# Tuning a minibinder against Drosophila neural cadherin

The target was the laminin G-like domain of neural cadherin, a cell adhesion protein from Drosophila melanogaster. The site consisted mostly of loops, with several aromatic side chains, and the 64-residue minibinder met it mainly through its strands.

Target sequence: TIPTTFKAQSYVKYALSFEPDRFSTQVQLRFRTREEYGELFRVSDQHNREYGILEIKDGHLHFRYNLNSLRTEEKDLWLNAIVVNDGQWHVVKVNRYGSAATLELDGGEGRRYNETFEFVGHQWLLVDKQEGVYAGGKAEYTGVRTFEVYADYQKSCLDDIRLEGKHLPLPPAMNGTQWGQATMARNLEKGC

Starting binder: GIETYETPKYLSSQVVLPSGEEYVLVLKKAEDGNKDDDEIFIYDKDNNERKITRKEYEELLAKA

A model of the two together, with the target as the first chain:
């Protein structure tokens, strides 16, 4: 794969060529950053009331998700004992199944792993395959209105984005795969 | 059809009937190891939760 540099005010919007599973979510990607903040990847319903958001906050990796479209009951799964903004490439893997999720960094040993152990509660996340899948960005650039992105993913790199094990393109090197198209892409540079 | 995820403490099953009806069954394994103390829940697609018996759980699995 060829990595992509995300500059200020950058993002990618995807249109998927498959129907995302409602019961489970699986995201894997490689990233490299020295920034303390930045949204890496998100999936959501059409109105961003149900969502899964992979982000860096204060140098820590977070997976925040909410499955209740009527009243936000967000879960925040994060790696509180390790910082990830060290300028090195990292692999993150998120798995959600029903109300429970796991978060793994670089193989997930020790402090590089966390999970929610609760399976009771809301179980479904309806991902809108045309409006609900993004890498990087802020709401004001993407038109997504129902949550705050504290900082865009900038001066930083992504590579090898996979949703449900399916390879998503990273422009400008690649605009499409059999699994989806990058329908909007802004302020990206080939390579890292 | 049925897809089931199992952990040491839970069984979670996504059920889709031929009619198109969907629900999730969650069996929370009792900490004491006694299966009579397992708690079993059903969730419809609107996330309405109801506690069910083991007999009802087994009947619902058989329908799928």

Each mutant was made from the working design, the best so far, and compared with it. All mutations were in the binder. The structures were computed rather than measured, so every effect on binding is a prediction.

## 1. Tyr5Thr and Tyr10Ile

Tyr5, on the binder's first strand, rested against target Tyr97, and Tyr10, on the second, against target Phe119. With both replaced, the mutant ranked lower and was dropped. It could not be placed reliably on the target, perhaps because smaller side chains covered those rings poorly.

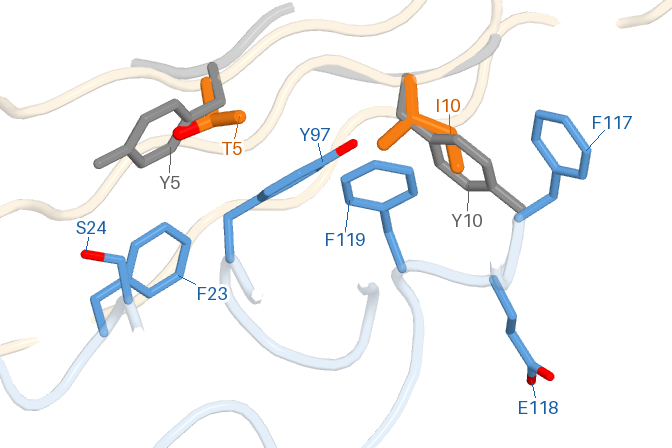
Tyr5Thr and Tyr10Ile overlaid on the earlier pose near target Tyr97 and Phe119, with old side chains gray, new ones orange and target residues blue. Here and below, any dashes link polar atoms that lie close in one sampled model; the description keeps to bonds found in a majority of the models.

## 2. Glu3Lys and Val24Ala

Glu3 had no steady target contact, while Val24, on the third strand, sat against target Phe23, Gln123 and Trp124. Predicted affinity rose, and this became the working design.

Ala24 kept the same partners, and Lys3 found none. Binder Gln14 gained a hydrogen bond to target Asp21, although the binder's like-charged Glu22 also came near that aspartate. Alanine may have allowed a closer fit, but neither mutation was tested alone.

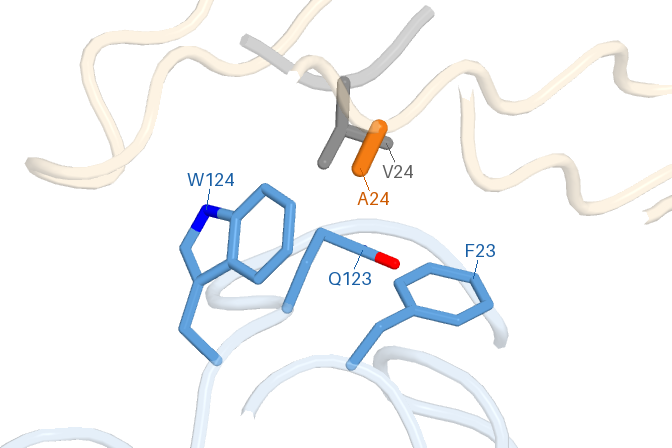
Val24Ala with target Phe23, Gln123 and Trp124.

## 3. Ser12Glu and Glu49Phe

Second-strand Ser12 lay against target Tyr97, and fifth-strand Glu49 grazed target Val120 and Gly121. The modelled interaction got much weaker, so neither mutation was kept. No dependable pose emerged. A longer, charged side chain may have fitted poorly beside Tyr97.

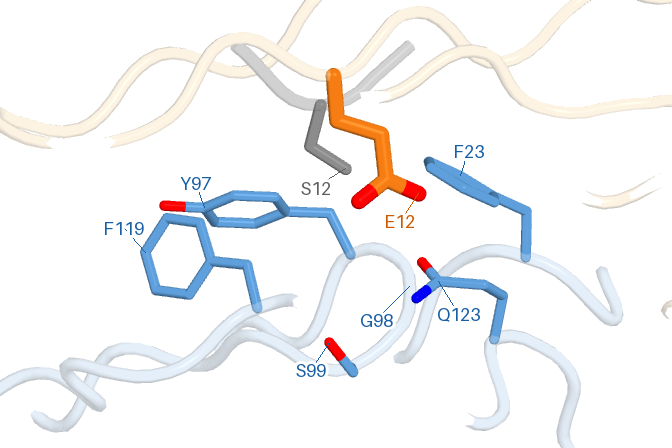
Ser12Glu overlaid on the earlier pose near target Phe23, Tyr97 and Phe119.

## 4. Tyr10Gln and Asn47Thr

Tyr10 contacted target Phe119 and hydrogen-bonded to the backbone of target Phe117. Fifth-strand Asn47 lay against target His122 and Trp124, hydrogen-bonding to His122 and the neighboring Gln123 backbone. This pair ranked lower and was discarded.

Gln10 only brushed target Ala100 and Phe119, while Thr47 met target Gly121 and His122 without hydrogen bonds. Contacts formed and broke elsewhere too, apparently without making up the loss.

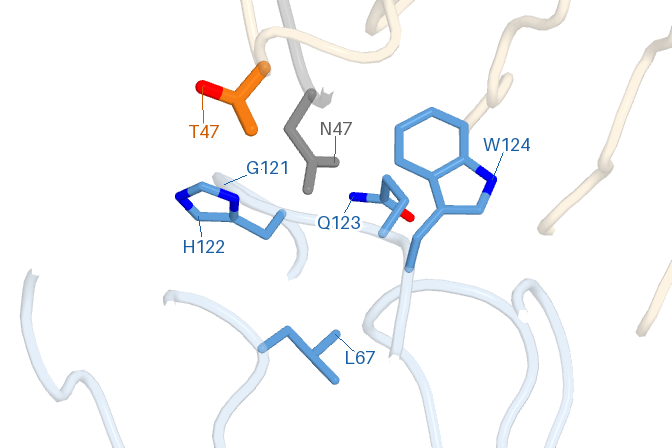
Asn47Thr with target Gly121, His122, Gln123 and Trp124.

## 5. Ile2Val

Ile2, on the first strand, made no lasting contact with the target. Predicted affinity stayed about the same, and the working design kept isoleucine. Valine found no partner either, which probably explains the indifference.

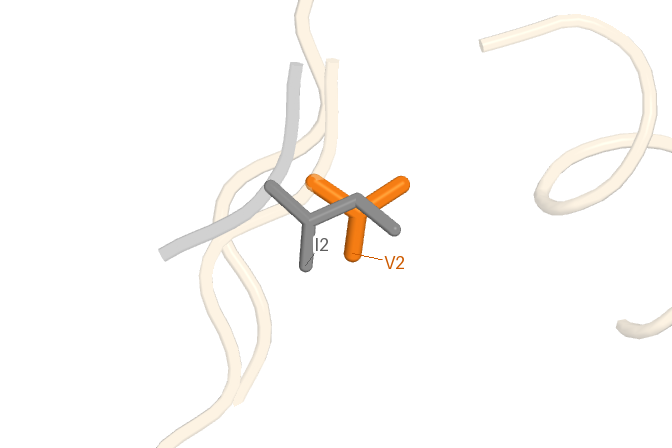
Ile2Val, with no target residue close enough to be drawn.

## 6. Tyr5Ile and Tyr43Phe

Tyr5 touched target Phe23 and Tyr97. Fourth-strand Tyr43 lay against target Gly121 and Gln123 and hydrogen-bonded to the glycine's backbone. The modelled interaction weakened, and the mutant was set aside.

Its placement was uncertain. Phenylalanine lacks tyrosine's hydroxyl and isoleucine lacks its ring, and either loss could have mattered.

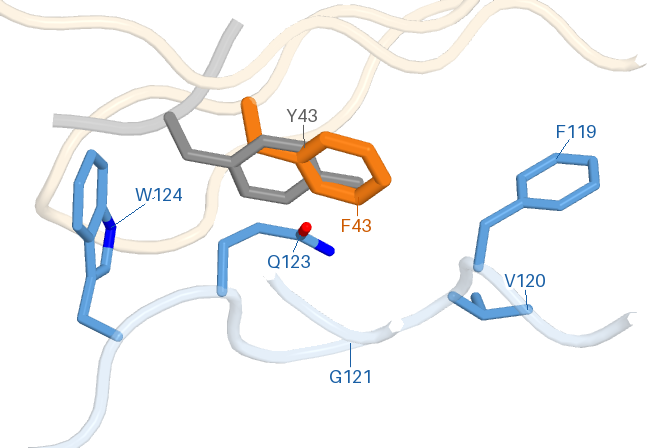
Tyr43Phe with target Val120, Gly121 and Gln123.

## 7. Gln14Arg and Ala24Asp

Second-strand Gln14 hydrogen-bonded to target Asp21 and touched target Phe23, while Ala24 nestled against target Phe23, Gln123 and Trp124. Predicted affinity fell sharply, leaving the working design unchanged.

The mutant had no reliable pose. Burying aspartate's charge between aromatic rings was a plausible cost, though arginine may have contributed.

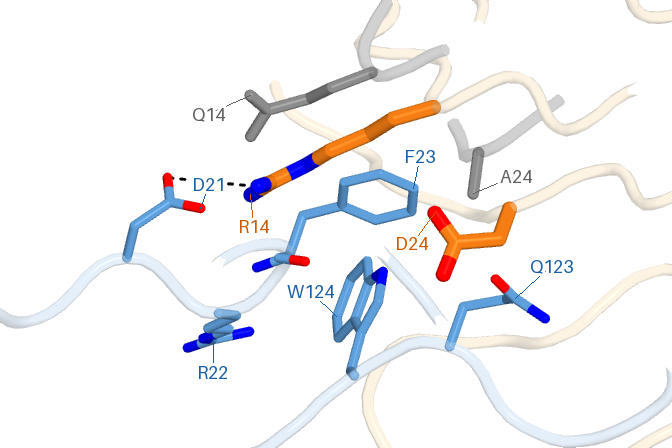
Gln14Arg and Ala24Asp with target Asp21, Phe23 and Trp124.

## 8. Ser13Thr and Gln14Asp

Ser13 only skimmed target Phe23, next to Gln14 and its hydrogen bond with target Asp21. The mutant ranked far lower and was dropped. Its contacts could not be established, but an aspartate at position 14 would be expected to repel Asp21.

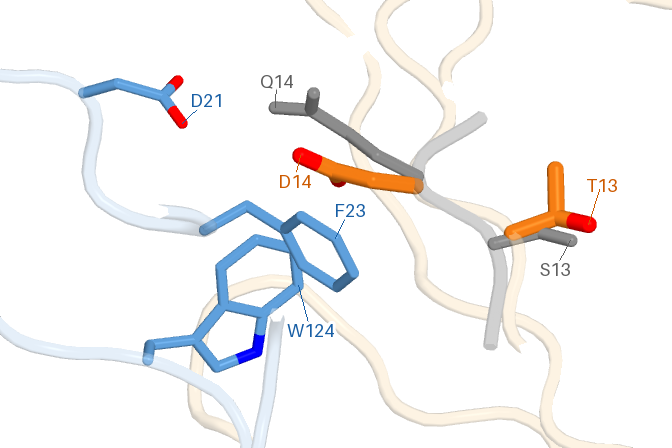
Ser13Thr and Gln14Asp overlaid on the earlier pose near target Asp21, Phe23 and Trp124.

## 9. Ser13Lys and Ala24Ile

Ser13 lay at the fringe of target Phe23, whereas Ala24 directly met that ring, along with target Gln123 and Trp124. The modelled interaction became much weaker, and both mutations were rejected.

No trustworthy pose was found. Isoleucine, larger than alanine or the original valine, may have crowded the site, but lysine's effect could not be separated.

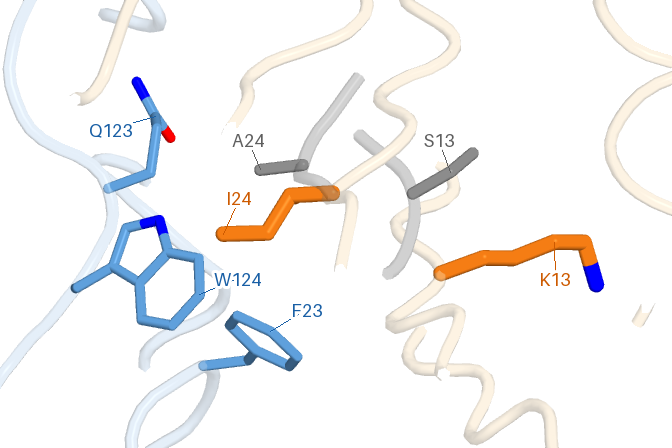
Ser13Lys and Ala24Ile with target Phe23, Gln123 and Trp124.

## 10. Ser12Glu and Tyr43Phe

Ser12 touched target Tyr97, and Tyr43 hydrogen-bonded to the backbone of target Gly121. Predicted affinity fell steeply, so the working design stood.

The pose was again uncertain. Both mutations had appeared in lower-ranking pairs, which cast suspicion on the added charge and the missing hydroxyl without isolating either.

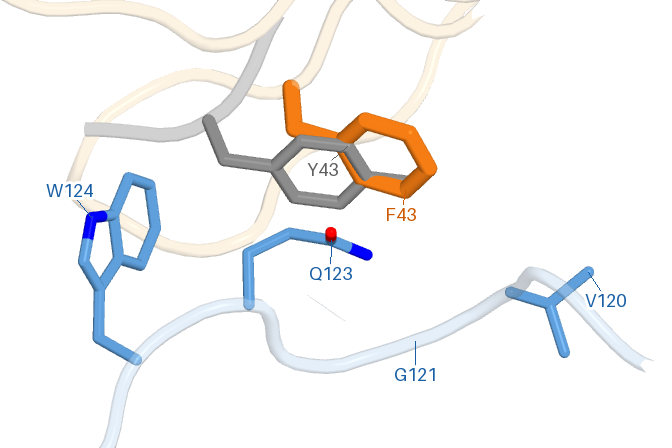
Tyr43Phe with target Val120, Gly121, Gln123 and Trp124.

## 11. Gln14Lys and Asp32Asn

Gln14 engaged target Asp21 and Phe23, while Asp32 sat in a binder loop with no steady target partner. The mutant ranked higher and became the working design.

Lys14 formed a salt bridge with Asp21 and stayed against Phe23. Binder Glu22 no longer approached target Asp21 or Trp124. Since Asn32 made no steady contact, better charge pairing was the likelier explanation, though unproven.

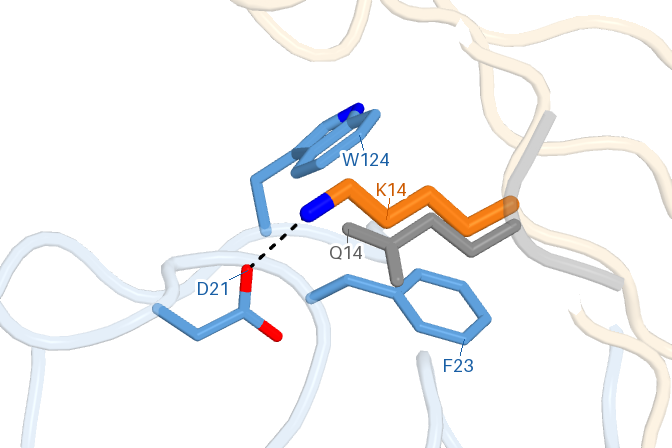
Gln14Lys with target Asp21, Phe23 and Trp124.

## 12. Lys45Leu

Lys45, in a binder loop, made a backbone hydrogen bond to target Arg22. With this single mutation the modelled interaction got much stronger, and leucine was carried forward.

The hydrogen bond disappeared, but Leu45 settled against target Trp124. Covering that broad ring with a nonpolar side chain probably outweighed the loss.

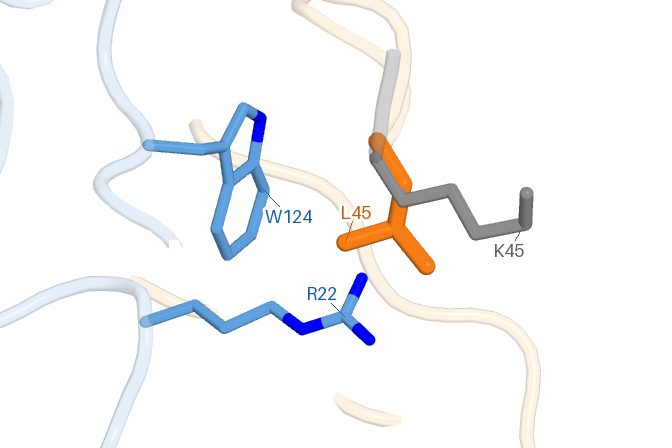
Lys45Leu with target Arg22 and Trp124.

## 13. Tyr43Ser

Tyr43 spanned target Gly121 and Gln123, hydrogen-bonding to the glycine's backbone. Predicted affinity fell, and tyrosine stayed.

Ser43 retained only the Gln123 contact, apparently being too short to reach Gly121. A hydrogen bond gained between binder Tyr10 and the target's Phe117 backbone did not compensate.

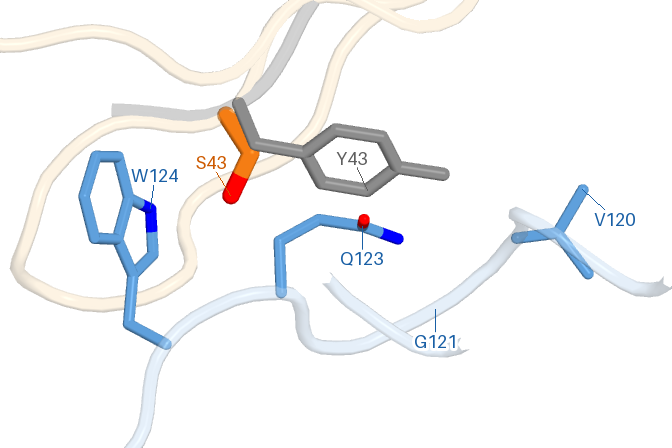
Tyr43Ser with target Val120, Gly121 and Gln123.

## 14. Tyr23Phe

Third-strand Tyr23 made only glancing contact with target Trp124. The mutant ranked lower and was not kept. The new phenylalanine touched Trp124 just as lightly, and binder Glu22 gained a contact with that ring. These contacts did not explain the result.

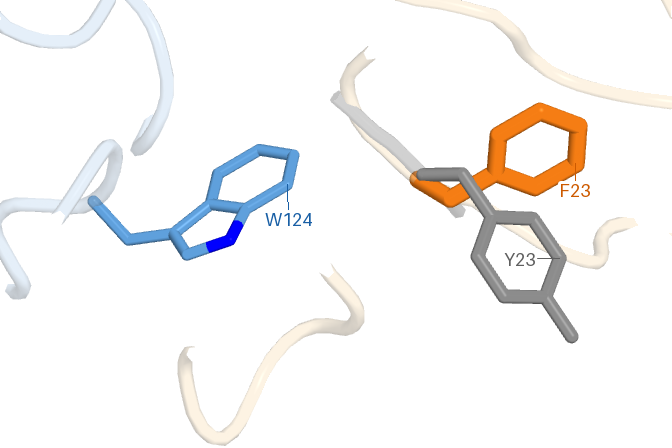
Tyr23Phe with target Trp124.

## 15. Tyr5Met and Lys14Phe

Tyr5 lay against target Phe23 and Tyr97, while Lys14 paired with target Asp21 and also touched Phe23. A large fall in predicted affinity ruled this mutant out.

Met5 kept only Tyr97. Phe14 contacted target Phe23 and Trp124 but could not form a salt bridge. Those losses probably outweighed a new bridge between binder Glu22 and target Arg22.

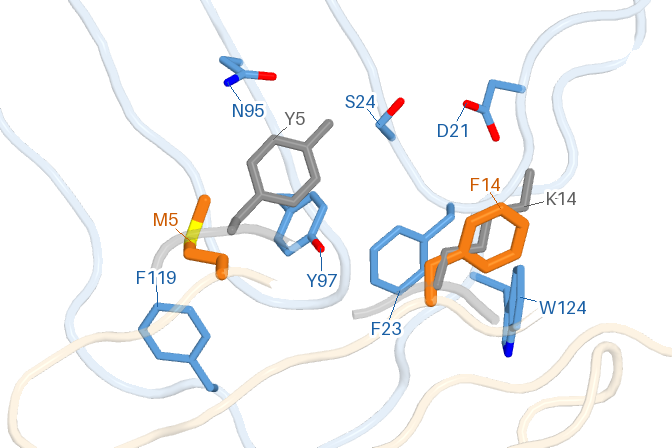
Tyr5Met and Lys14Phe with target Asp21, Phe23, Tyr97 and Trp124.

## 16. Asn47Gln

Asn47 rested against target His122 and Trp124 and hydrogen-bonded to the backbone of target Gln123. The modelled interaction strengthened, and the mutation was kept.

Gln47 preserved those contacts and added hydrogen bonds to the backbones of target Leu67 and Trp124. Its extra methylene likely brought the amide within reach.

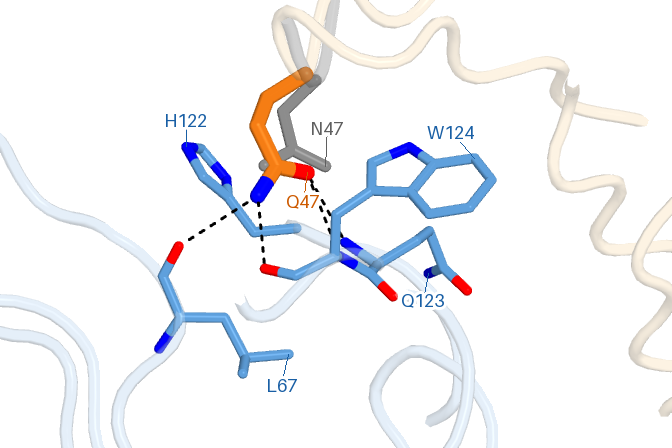
Asn47Gln with target Leu67, His122, Gln123 and Trp124.

## The final design

Mutant 16 was the best overall and ranked far higher than the start. It carried Glu3Lys, Gln14Lys, Val24Ala, Asp32Asn, Lys45Leu and Asn47Gln, and its interface was predicted with confidence.

Final binder: GIKTYETPKYLSSKVVLPSGEEYALVLKKAENGNKDDDEIFIYDLDQNERKITRKEYEELLAKA

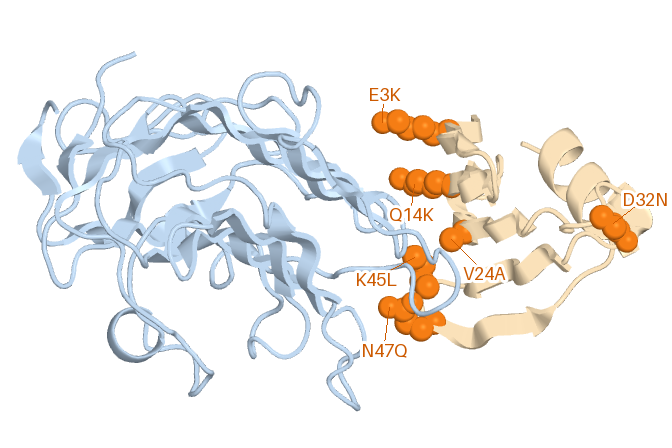
The final complex, with the target pale blue, the binder pale orange and side chains that differ from the start as orange spheres.

## What this target wants

The clearest lessons came from single mutations. The predictions favored a nonpolar leucine at binder position 45 against target Trp124, glutamine at 47 to reach the target's loop backbone, and tyrosine at 43 to hydrogen-bond with target Gly121.

Paired mutations suggested lysine at 14 opposite target Asp21, and a small nonpolar residue at 24 against target Phe23 and Trp124. They also supported keeping binder Tyr5 and Ser12 beside target Tyr97, and binder Tyr10 on target Phe119. The binder's Thr7, Val26, Phe41 and Asp44 completed the interface but were never varied.

The predictions argued against acidic residues at binder positions 12, 14 and 24, extra bulk at 24, and replacing the interface tyrosines, although most of those warnings came from mutants with two changes.